The target was the protein with UniProt accession A7UA95, or a portion of it, with this sequence: ASLSLLSISDLVPDLQFIFFWMSNAIEILYFIQQKSPAYMQTIELMDDKAGSKESLLSATISANEEAMTILEEVIMYTFQQCVYYITKTLYVVLPGLLDCNPFGTEPSSEQCRRAAGVCVCAVCVMPEAVRRVVSVFQTTSDLLQQYQVHSEIQSQMFAYLFFFTNVSLFNQLIDKGPARGWFQRSRVLQIQASVKILLDWAKGAGHNHLAQKFFAKFCSTVTILASPPQQLSQMSWKALCAEHPSLKPVQLHRILTQYQLMAELGPLPIWQPSSEDEAYIYRTVDLLESFENH

The starting design was an 80-residue minibinder: SMTYYVIIYTDNPEDLERIAERLRELAREMGLRVEEVIREGDTLLVIIKGTPEQVERFRREVEEWLKSQGIDARVVVLEV

Structure prediction before any mutation:
């Protein structure tokens, strides 16, 4: 049995309803913003024979302010609802990225050998776990385009989804990784390859900059863990902090500890925290990340 | 240069030692840097740095050598 059977397609009708109202609210807000100055100017040009011009202007200003407030609240509420449904699905499917094998495990086949320039087996056998995650991002993209949601809102949506992916994967790796064997060398390399598939999707979809910014902590973690021992043992604590600014001292310390265990390395003097970081490497309250959006 | 994962899968894990030795030799001949060779079950993972052209040539030479030895294996290359 698999908890990863939840599909974004089961939520599409609910998402379509929410995107419909969000898109309509955005369009109406834009219309008011674009047309209000011209209408106010029309009022100012009116003959003021009964002195009603000031009263009409004041009523129009008040009505516009009230309408814009309501629309902004609708947009915010519908955005939060979209994020809620999408991240509910992501929460269920994301752990599979940590357990799947993107390298393919099938024996050689006649079809695979005939496609020597492109490994047909690798393309045809994208791990189901990776496919499920990519499908959430792709379905979100398709819906945003279908309802012509403003590009700023689309960017905010994907920024949050990458942030959520980052927090979910990082927390699970740190929390469950030792017991699940996720720090074993071959497993880390498999995780890195699975993440590459998602990053390639983000690049092709035009969201590379958002993925680099908001998915940084998990990607940095995997980059460190995937580094060959000969290369990583040559990098000082200060150099690692500079290369991976998304990692807090307690997080970097924990990652290096797991690396030492996996690579059968003893404590390395070069990895001694800087004096300013030394106080922070045991702050366990800072080890895991919060899902709060700031 | 870029980093590539070259994955070799075979049903005959006893061949992996011979395959690994050949891959190191071939990479040395081609001037490719082999960062790591990891053996796990019936899979060999080789981490190399090189140009895309060097790595494609490496893949072809490995596949040709495997055929010449009668080794039934699959070679997959991923840019990382």
């Amino acid at each position: 049995a698999s908890l990863s059977l939840l599909s974004i397609s089961d939520l599409v009708p609910d998402l379509q309803f929410i995107f419909f109202w969000m898109s309509n609210a955005i369009e109406i807000l834009y219309f008011i913003q674009q047309k209000s100055p011209a209408y106010m100017q029309t009022i100012e040009l009116m003959d003021d024979k009964a002195g009603s011009k000031e009263s009409l202007l004041s009523a129009t200003i008040s009505a516009n302010e009230e309408a814009m407030t309501i629309l902004e609240e609708v947009i915010m509420y519908t955005f939060q609802q979209c994020v809620y449904y999408i991240t509910k699905t992501l929460y269920v499917v994301l752990p599979g990225l940590l357990d799947c094998n993107p390298f393919g495990t099938e024996p050689s086949s006649e079809q695979c050998r005939r496609a020597a320039g492109v490994c047909v087996c690798a393309v045809c056998v994208m791990p189901e776990a990776v496919r499920r995650v990519v499908s959430v991002f792709q379905t979100t993209s398709d819906l945003l385009q279908q309802y012509q949601v403003h590009s700023e809102i689309q960017s905010q949506m994907f920024a949050y989804l990458f942030f959520f992916t980052n927090v979910s994967l990082f927390n699970q790796l740190i929390d469950k990784g030792p017991a699940r064997g996720w720090f074993q060398r071959s497993r880390v390399l498999q995780i890195q390859a699975s993440v590459k598939i998602l990053l390639d999707w983000a690049k092709g979809a035009g969201h590379n900059h958002l993925a680099q910014k908001f998915f940084a902590k998990f990607c940095s973690t995997v980059t460190i863990l995937a580094s060959p021992p000969q290369q990583l043992s040559q990098m000082s604590w200060k150099a690692l902090c500079a290369e991976h600014p998304s990692l807090k001292p307690v997080q970097l310390h924990r990652i290096l500890t797991q690396y030492q265990l996996m690579a059968e390395l003893g404590p390395l003097p070069i990895w001694q925290p800087s004096s300013e970081d030394e106080a922070y490497i045991y702050r366990t309250v800072d080890l895991l990340e919060s899902f709060e959006n700031h | 240069s870029m980093t590539y994962y070259v994955i070799i899968y075979t049903d005959n894990p006893e061949d992996l030692e011979r395959i690994a030795e050949r891959l190191r030799e071939l990479a040395r001949e081609m001037g490719l840097r082999v960062e790591e060779v990891i053996r796990e079950g019936d899979t060999l993972l080789v981490i190399i740095k090189g140009t895309p052209e060097q790595v494609e040539r490496f893949r072809r030479e490995v596949e040709e050598w495997l055929k010449s030895q009668g080794i039934d294996a699959r070679v997959v290359v991923l840019e990382v």

The site on the target comprised a helical surface running from R185 to I197, a neighbouring stretch from A226 to Q231, a loop from N101 to P107, and a short strand from V118 to C121 with its flanking loops. All structures and outcomes here were computed, and none was measured in an experiment.

The first variant made Y9R and V76I in the binder's first and fourth strands. Neither old residue had assignable contacts, because the starting design could not be placed reliably on the target. The modelled interaction got stronger, and both mutations were carried forward. R9 lay against target G104 and hydrogen-bonded to its backbone, while I76 grazed target F103, C121 and C124. The arginine may have helped anchor the binder to the loop, though the two effects were not separated.

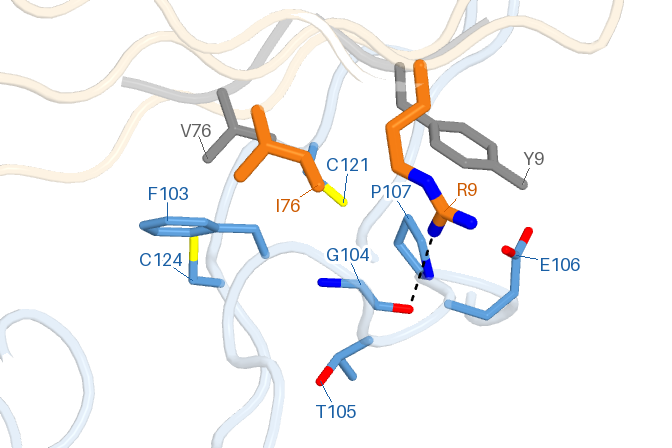
Y9R and V76I near target F103, G104, C121 and C124, with old side chains in gray, new ones in orange and target residues in blue. Each close-up shows one of several predicted models, with close polar atoms joined by dashes; only those that persist from model to model count as bonds in the text.

Next, I38Y was paired with the reversal I76V. I38, in the binder's second strand, had rested against target R185, and I76 had made the light contacts just described. The predicted interaction became far weaker, and the pair was dropped. No reliable placement remained to inspect. A tyrosine may have been too bulky beside target R185, but the shorter side chain at binder position 76 could also have contributed.

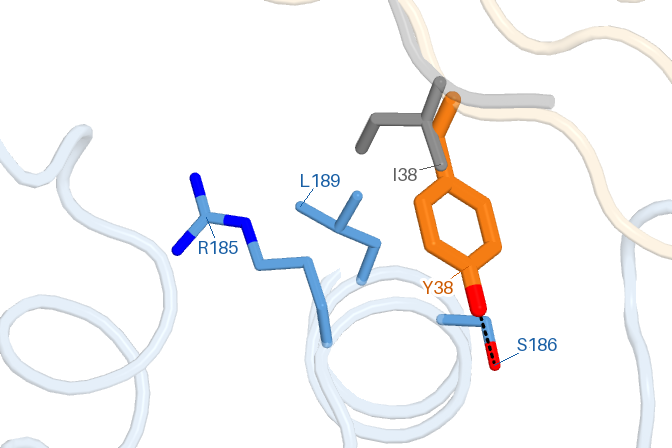
I38Y with target R185, S186 and L189.

K67M and A73M changed a second-helix lysine that lay against target A116 and a fourth-strand alanine whose backbone hydrogen-bonded to those of target G117 and C119. The modelled interaction stayed about the same, so neither was kept. M67 met target V118, whereas M73 lost the backbone bonds and only brushed that segment. Elsewhere, binder R9 bonded to the backbone of target F103, binder K49 bonded to target Q231, and binder E35 reached target P228. The gains and losses plausibly cancelled.

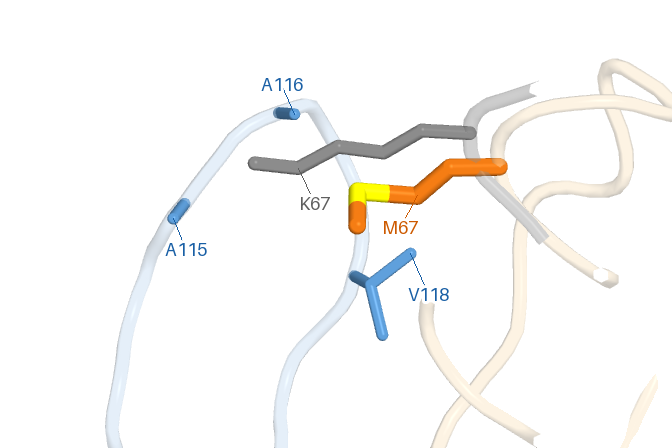
K67M with target A115, A116 and V118.

Another variant combined R9L, T43Y and I76V. R9 had held the backbone of target G104, T43 had no consistent partner, and I76 had made only glancing contacts. This weakened the computed interaction, and the best design so far stood. The binder's position became uncertain. A leucine side chain cannot donate arginine's hydrogen bond, which offered one possible explanation among the three changes.

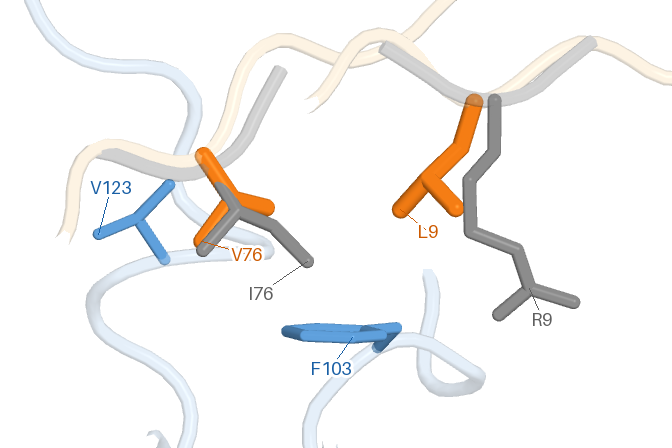
I76V and R9L near target F103 and V123, with the earlier binder superimposed on the variant.

R59Y, made alone, replaced a second-helix arginine that leaned on target V120. The modelled interaction got weaker, and arginine stayed. With no dependable docking, there were no contacts to explain the result, although a rigid ring may have fitted less readily than a flexible, charged chain.

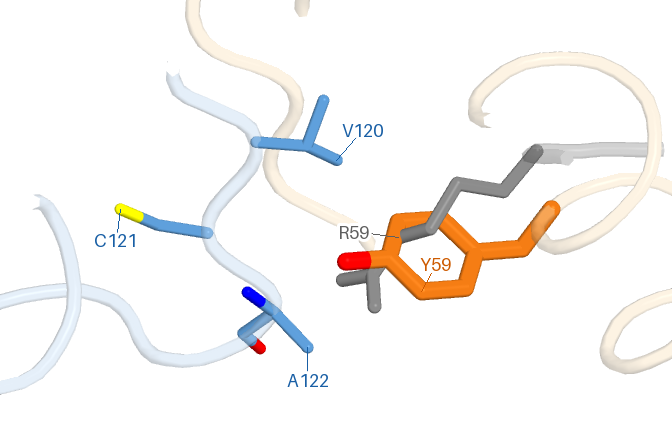
R59Y with target V120, C121 and A122.

I47Y and K49E, both in the binder's third strand, were then tried with I76V. I47 had sat against target L189, K49 had lacked a steady partner, and I76 had skimmed the surface around target F103. The result was a weaker predicted interaction, and all three were discarded. Again the binder had no settled position. Crowding near target L189 was one possibility, but it could not be distinguished from the charge reversal or the smaller valine.

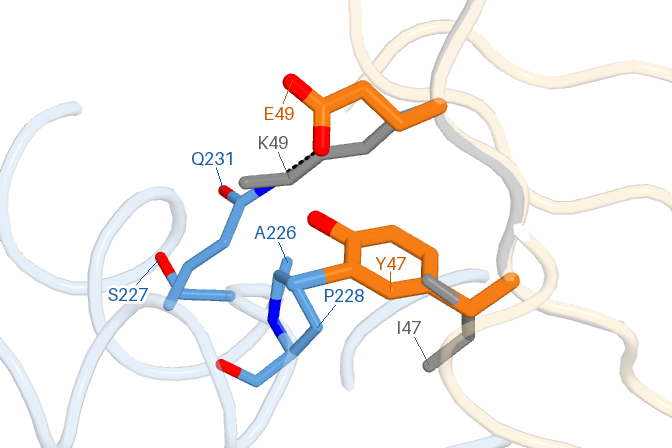
I47Y and K49E near target A226, S227, P228 and Q231, with the earlier binder superimposed on the variant.

L45Y came next, also with I76V. L45, in the third strand, had contacted target F103 and L189, while I76 had lightly touched target F103, C121 and C124. The modelled interaction became far stronger, making this the best design so far. Y45 kept the leucine's partners, added target S186 and hydrogen-bonded to target Q190. V76 made only marginal contacts, and binder E35 and E36 settled against target P228. Tyrosine probably suited this spot because its ring could cover a hydrophobic patch while its hydroxyl reached the polar rim, though this variant did not isolate it.

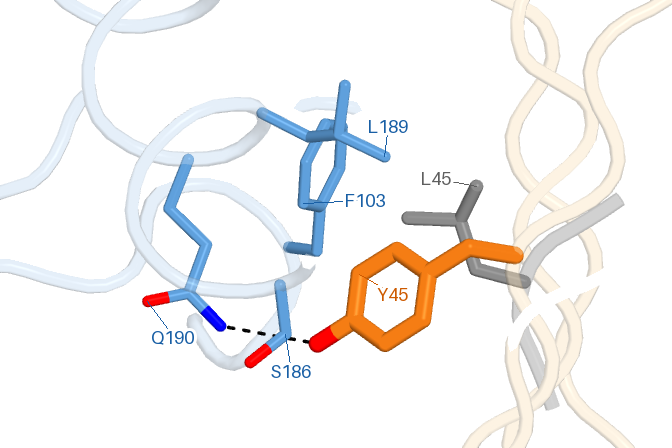
L45Y with target F103, S186, L189 and Q190.

Y45F then removed just that hydroxyl, the group bonded to target Q190. The computed interaction weakened, so tyrosine was retained. F45 still contacted target F103, S186, L189 and Q190, but without the hydrogen bond. This clean comparison suggested that the polar tip contributed something beyond the packing of the ring.

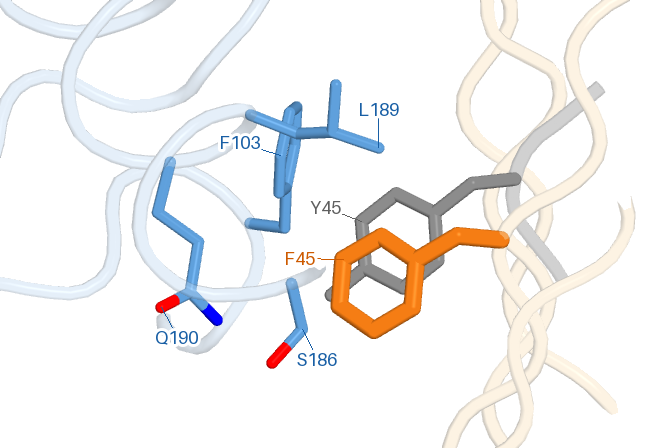
Y45F with target F103, S186, L189 and Q190.

R33Y, E63I and R74H were made together. R33 had no regular contact, E63 in the second helix had rested on target V120, and R74 in the fourth strand had brushed target E106 and P107. The modelled interaction came out weaker, and none was adopted. Y33 grazed target Q230, I63 covered target V118 and V120, and H74 lay against target P107 and C119. However, binder I38 lost target R185, and binder L78 lost target F103. The new local packing may have shifted the binder at the expense of contacts farther away.

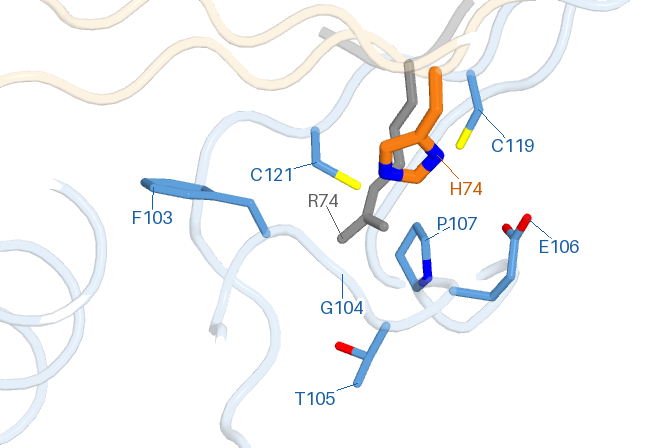
R74H with target residues including E106, P107 and C119.

I47Y was then made on its own in the best design so far, where the isoleucine touched both target L189 and P228. It left the predicted interaction far weaker and was rejected. Y47 kept target P228 and hydrogen-bonded to target Q231, but gave up target L189. Binder Y5 traded its bond with target Q192 for one to the backbone of target A226, and binder L78 came off target F103. The larger ring seemed to disturb the seating of the sheet, a cost the new hydrogen bonds did not repay.

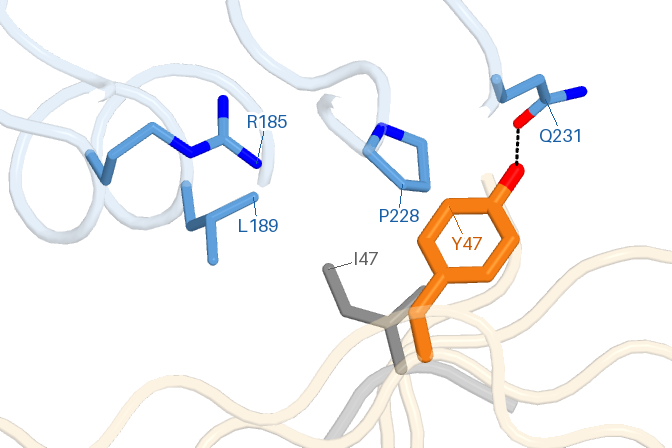
I47Y with target R185, L189, P228 and Q231.

I38F and Y45L altered the isoleucine beside target R185 and the tyrosine spanning target F103, S186, L189 and Q190. The modelled interaction was much weaker, and both were set aside. The binder could no longer be placed with confidence. Losing the tyrosine's ring and hydrogen bond was a likely cause, and an aromatic residue at binder position 38 may have compounded it.

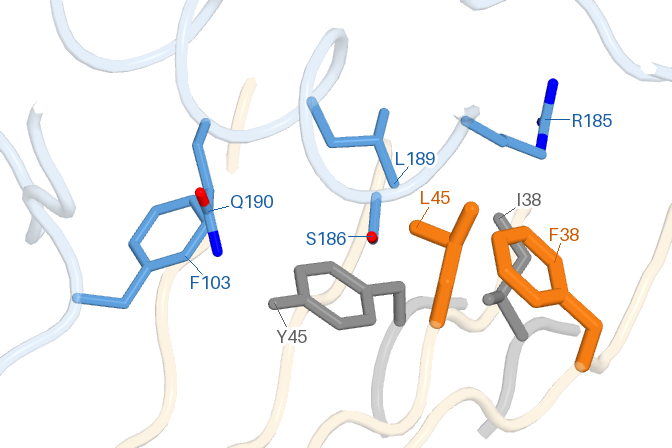
Y45L and I38F with target F103, R185, S186, L189 and Q190.

The next variant carried I7V, K67E and L78F. I7 in the first strand had contacted target F103, K67 now lay on target V118, and L78 in the fourth strand had touched target F103, A193 and K196. Together they strengthened the computed interaction, and all three were carried forward. F78 kept the leucine's partners and extended to target C124 and I197, V7 still met target F103, and E67 rested on target A116. Binder Y5 gained target F103 while losing its hydrogen bond to target Q192, and binder I38 gained target L189. Fuller hydrophobic packing was a reasonable explanation, although no single mutation could be credited.

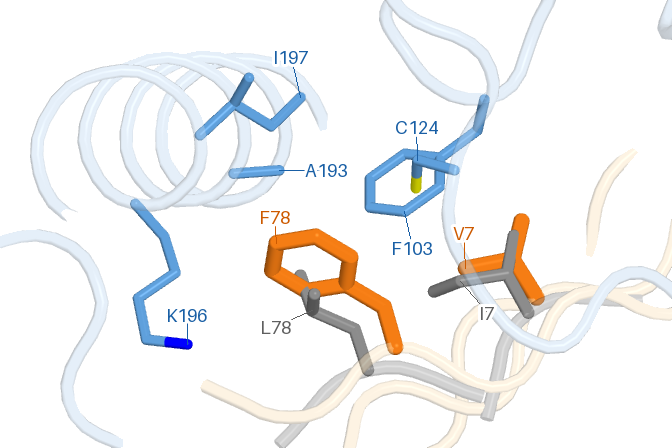
L78F and I7V with target F103, C124, A193, K196 and I197.

E36D shortened a second-strand glutamate that formed a salt bridge with target R185 and lay against target P228 and P229. The modelled interaction was essentially unchanged, and glutamate stayed. D36 preserved the salt bridge and the contact with target P228. Among several shifts elsewhere, binder E67 gained a salt bridge to target R113 as binder R74 lost one to target E106. Either acid appeared able to serve at this position.

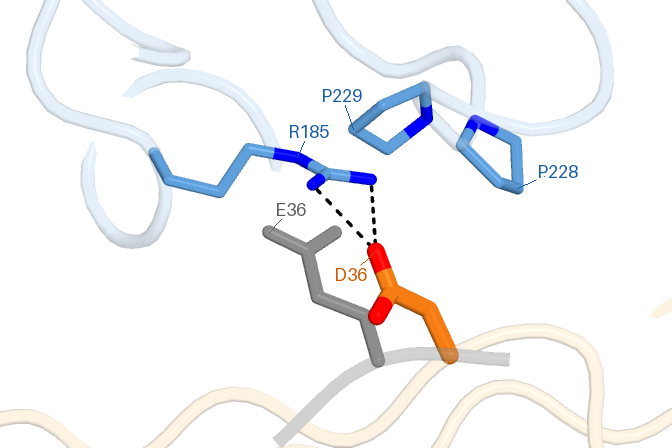
E36D with target R185, P228 and P229.

T43Y, K49T and R59E replaced a third-strand threonine with no stable contact, a lysine that just reached target Q231, and the arginine on target V120. The predicted interaction held about level, so these were not taken up. Y43 hydrogen-bonded to target N101 and lay against target F103, while T49 and E59 only skimmed target Q231 and A122, respectively. Binder E67 picked up target V118, and binder V76 picked up target C124. These additions may have offset the lost arginine contact, or each change may have mattered little.

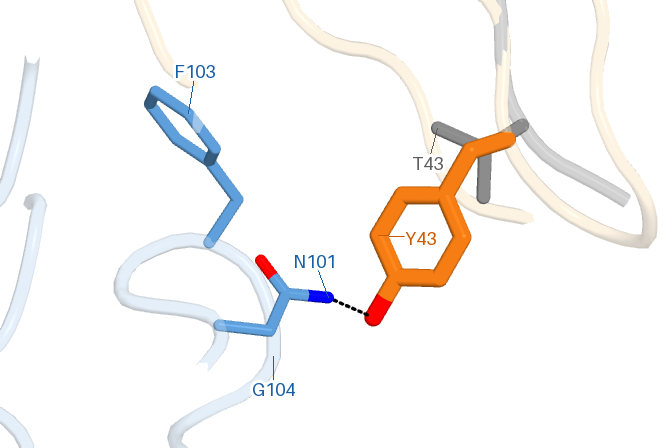
T43Y with target N101, F103 and G104.

The best design overall carried I7V, Y9R, L45Y, K67E and L78F, with position 76 back at its original valine. Its interface was confidently predicted, and its modelled interaction was far stronger than the starting design's. Its sequence was: SMTYYVVIRTDNPEDLERIAERLRELAREMGLRVEEVIREGDTLYVIIKGTPEQVERFRREVEEWLESQGIDARVVVFEV

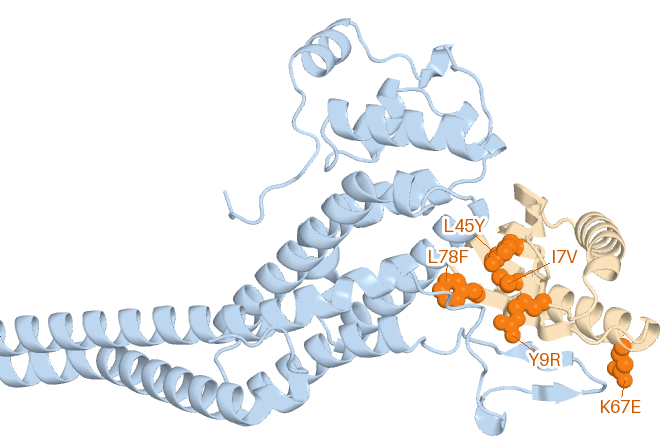
The final complex, with the target in pale blue, the binder in pale orange and the side chains that differ from the start as orange spheres.

The predictions favored a binder whose sheet covered target F103 and L189 with hydrophobic side chains, supplied here by Y5, V7, I38, Y45, I47, V76 and F78. The clearest preferences were for tyrosine at binder position 45, able to bond to target Q190, and for the compact isoleucine over tyrosine at 47. Phenylalanine at 78 and arginine at 9 belonged to favored combinations but were never tested alone, and R9 was not among the final contacts. At 36, either acid could pair with target R185. Along the sheet's edge, binder A73 and V75 made backbone hydrogen bonds with the target strand at C119 and C121, while binder R59, E63 and L66 covered target V118 and V120.

The predictions argued against removing the hydroxyl at binder position 45 or placing tyrosine at 47 or 59, and less certainly against an aromatic ring at 38. They tended to favor added bulk where it extended the existing packing without pulling the rest of the sheet away from its partners.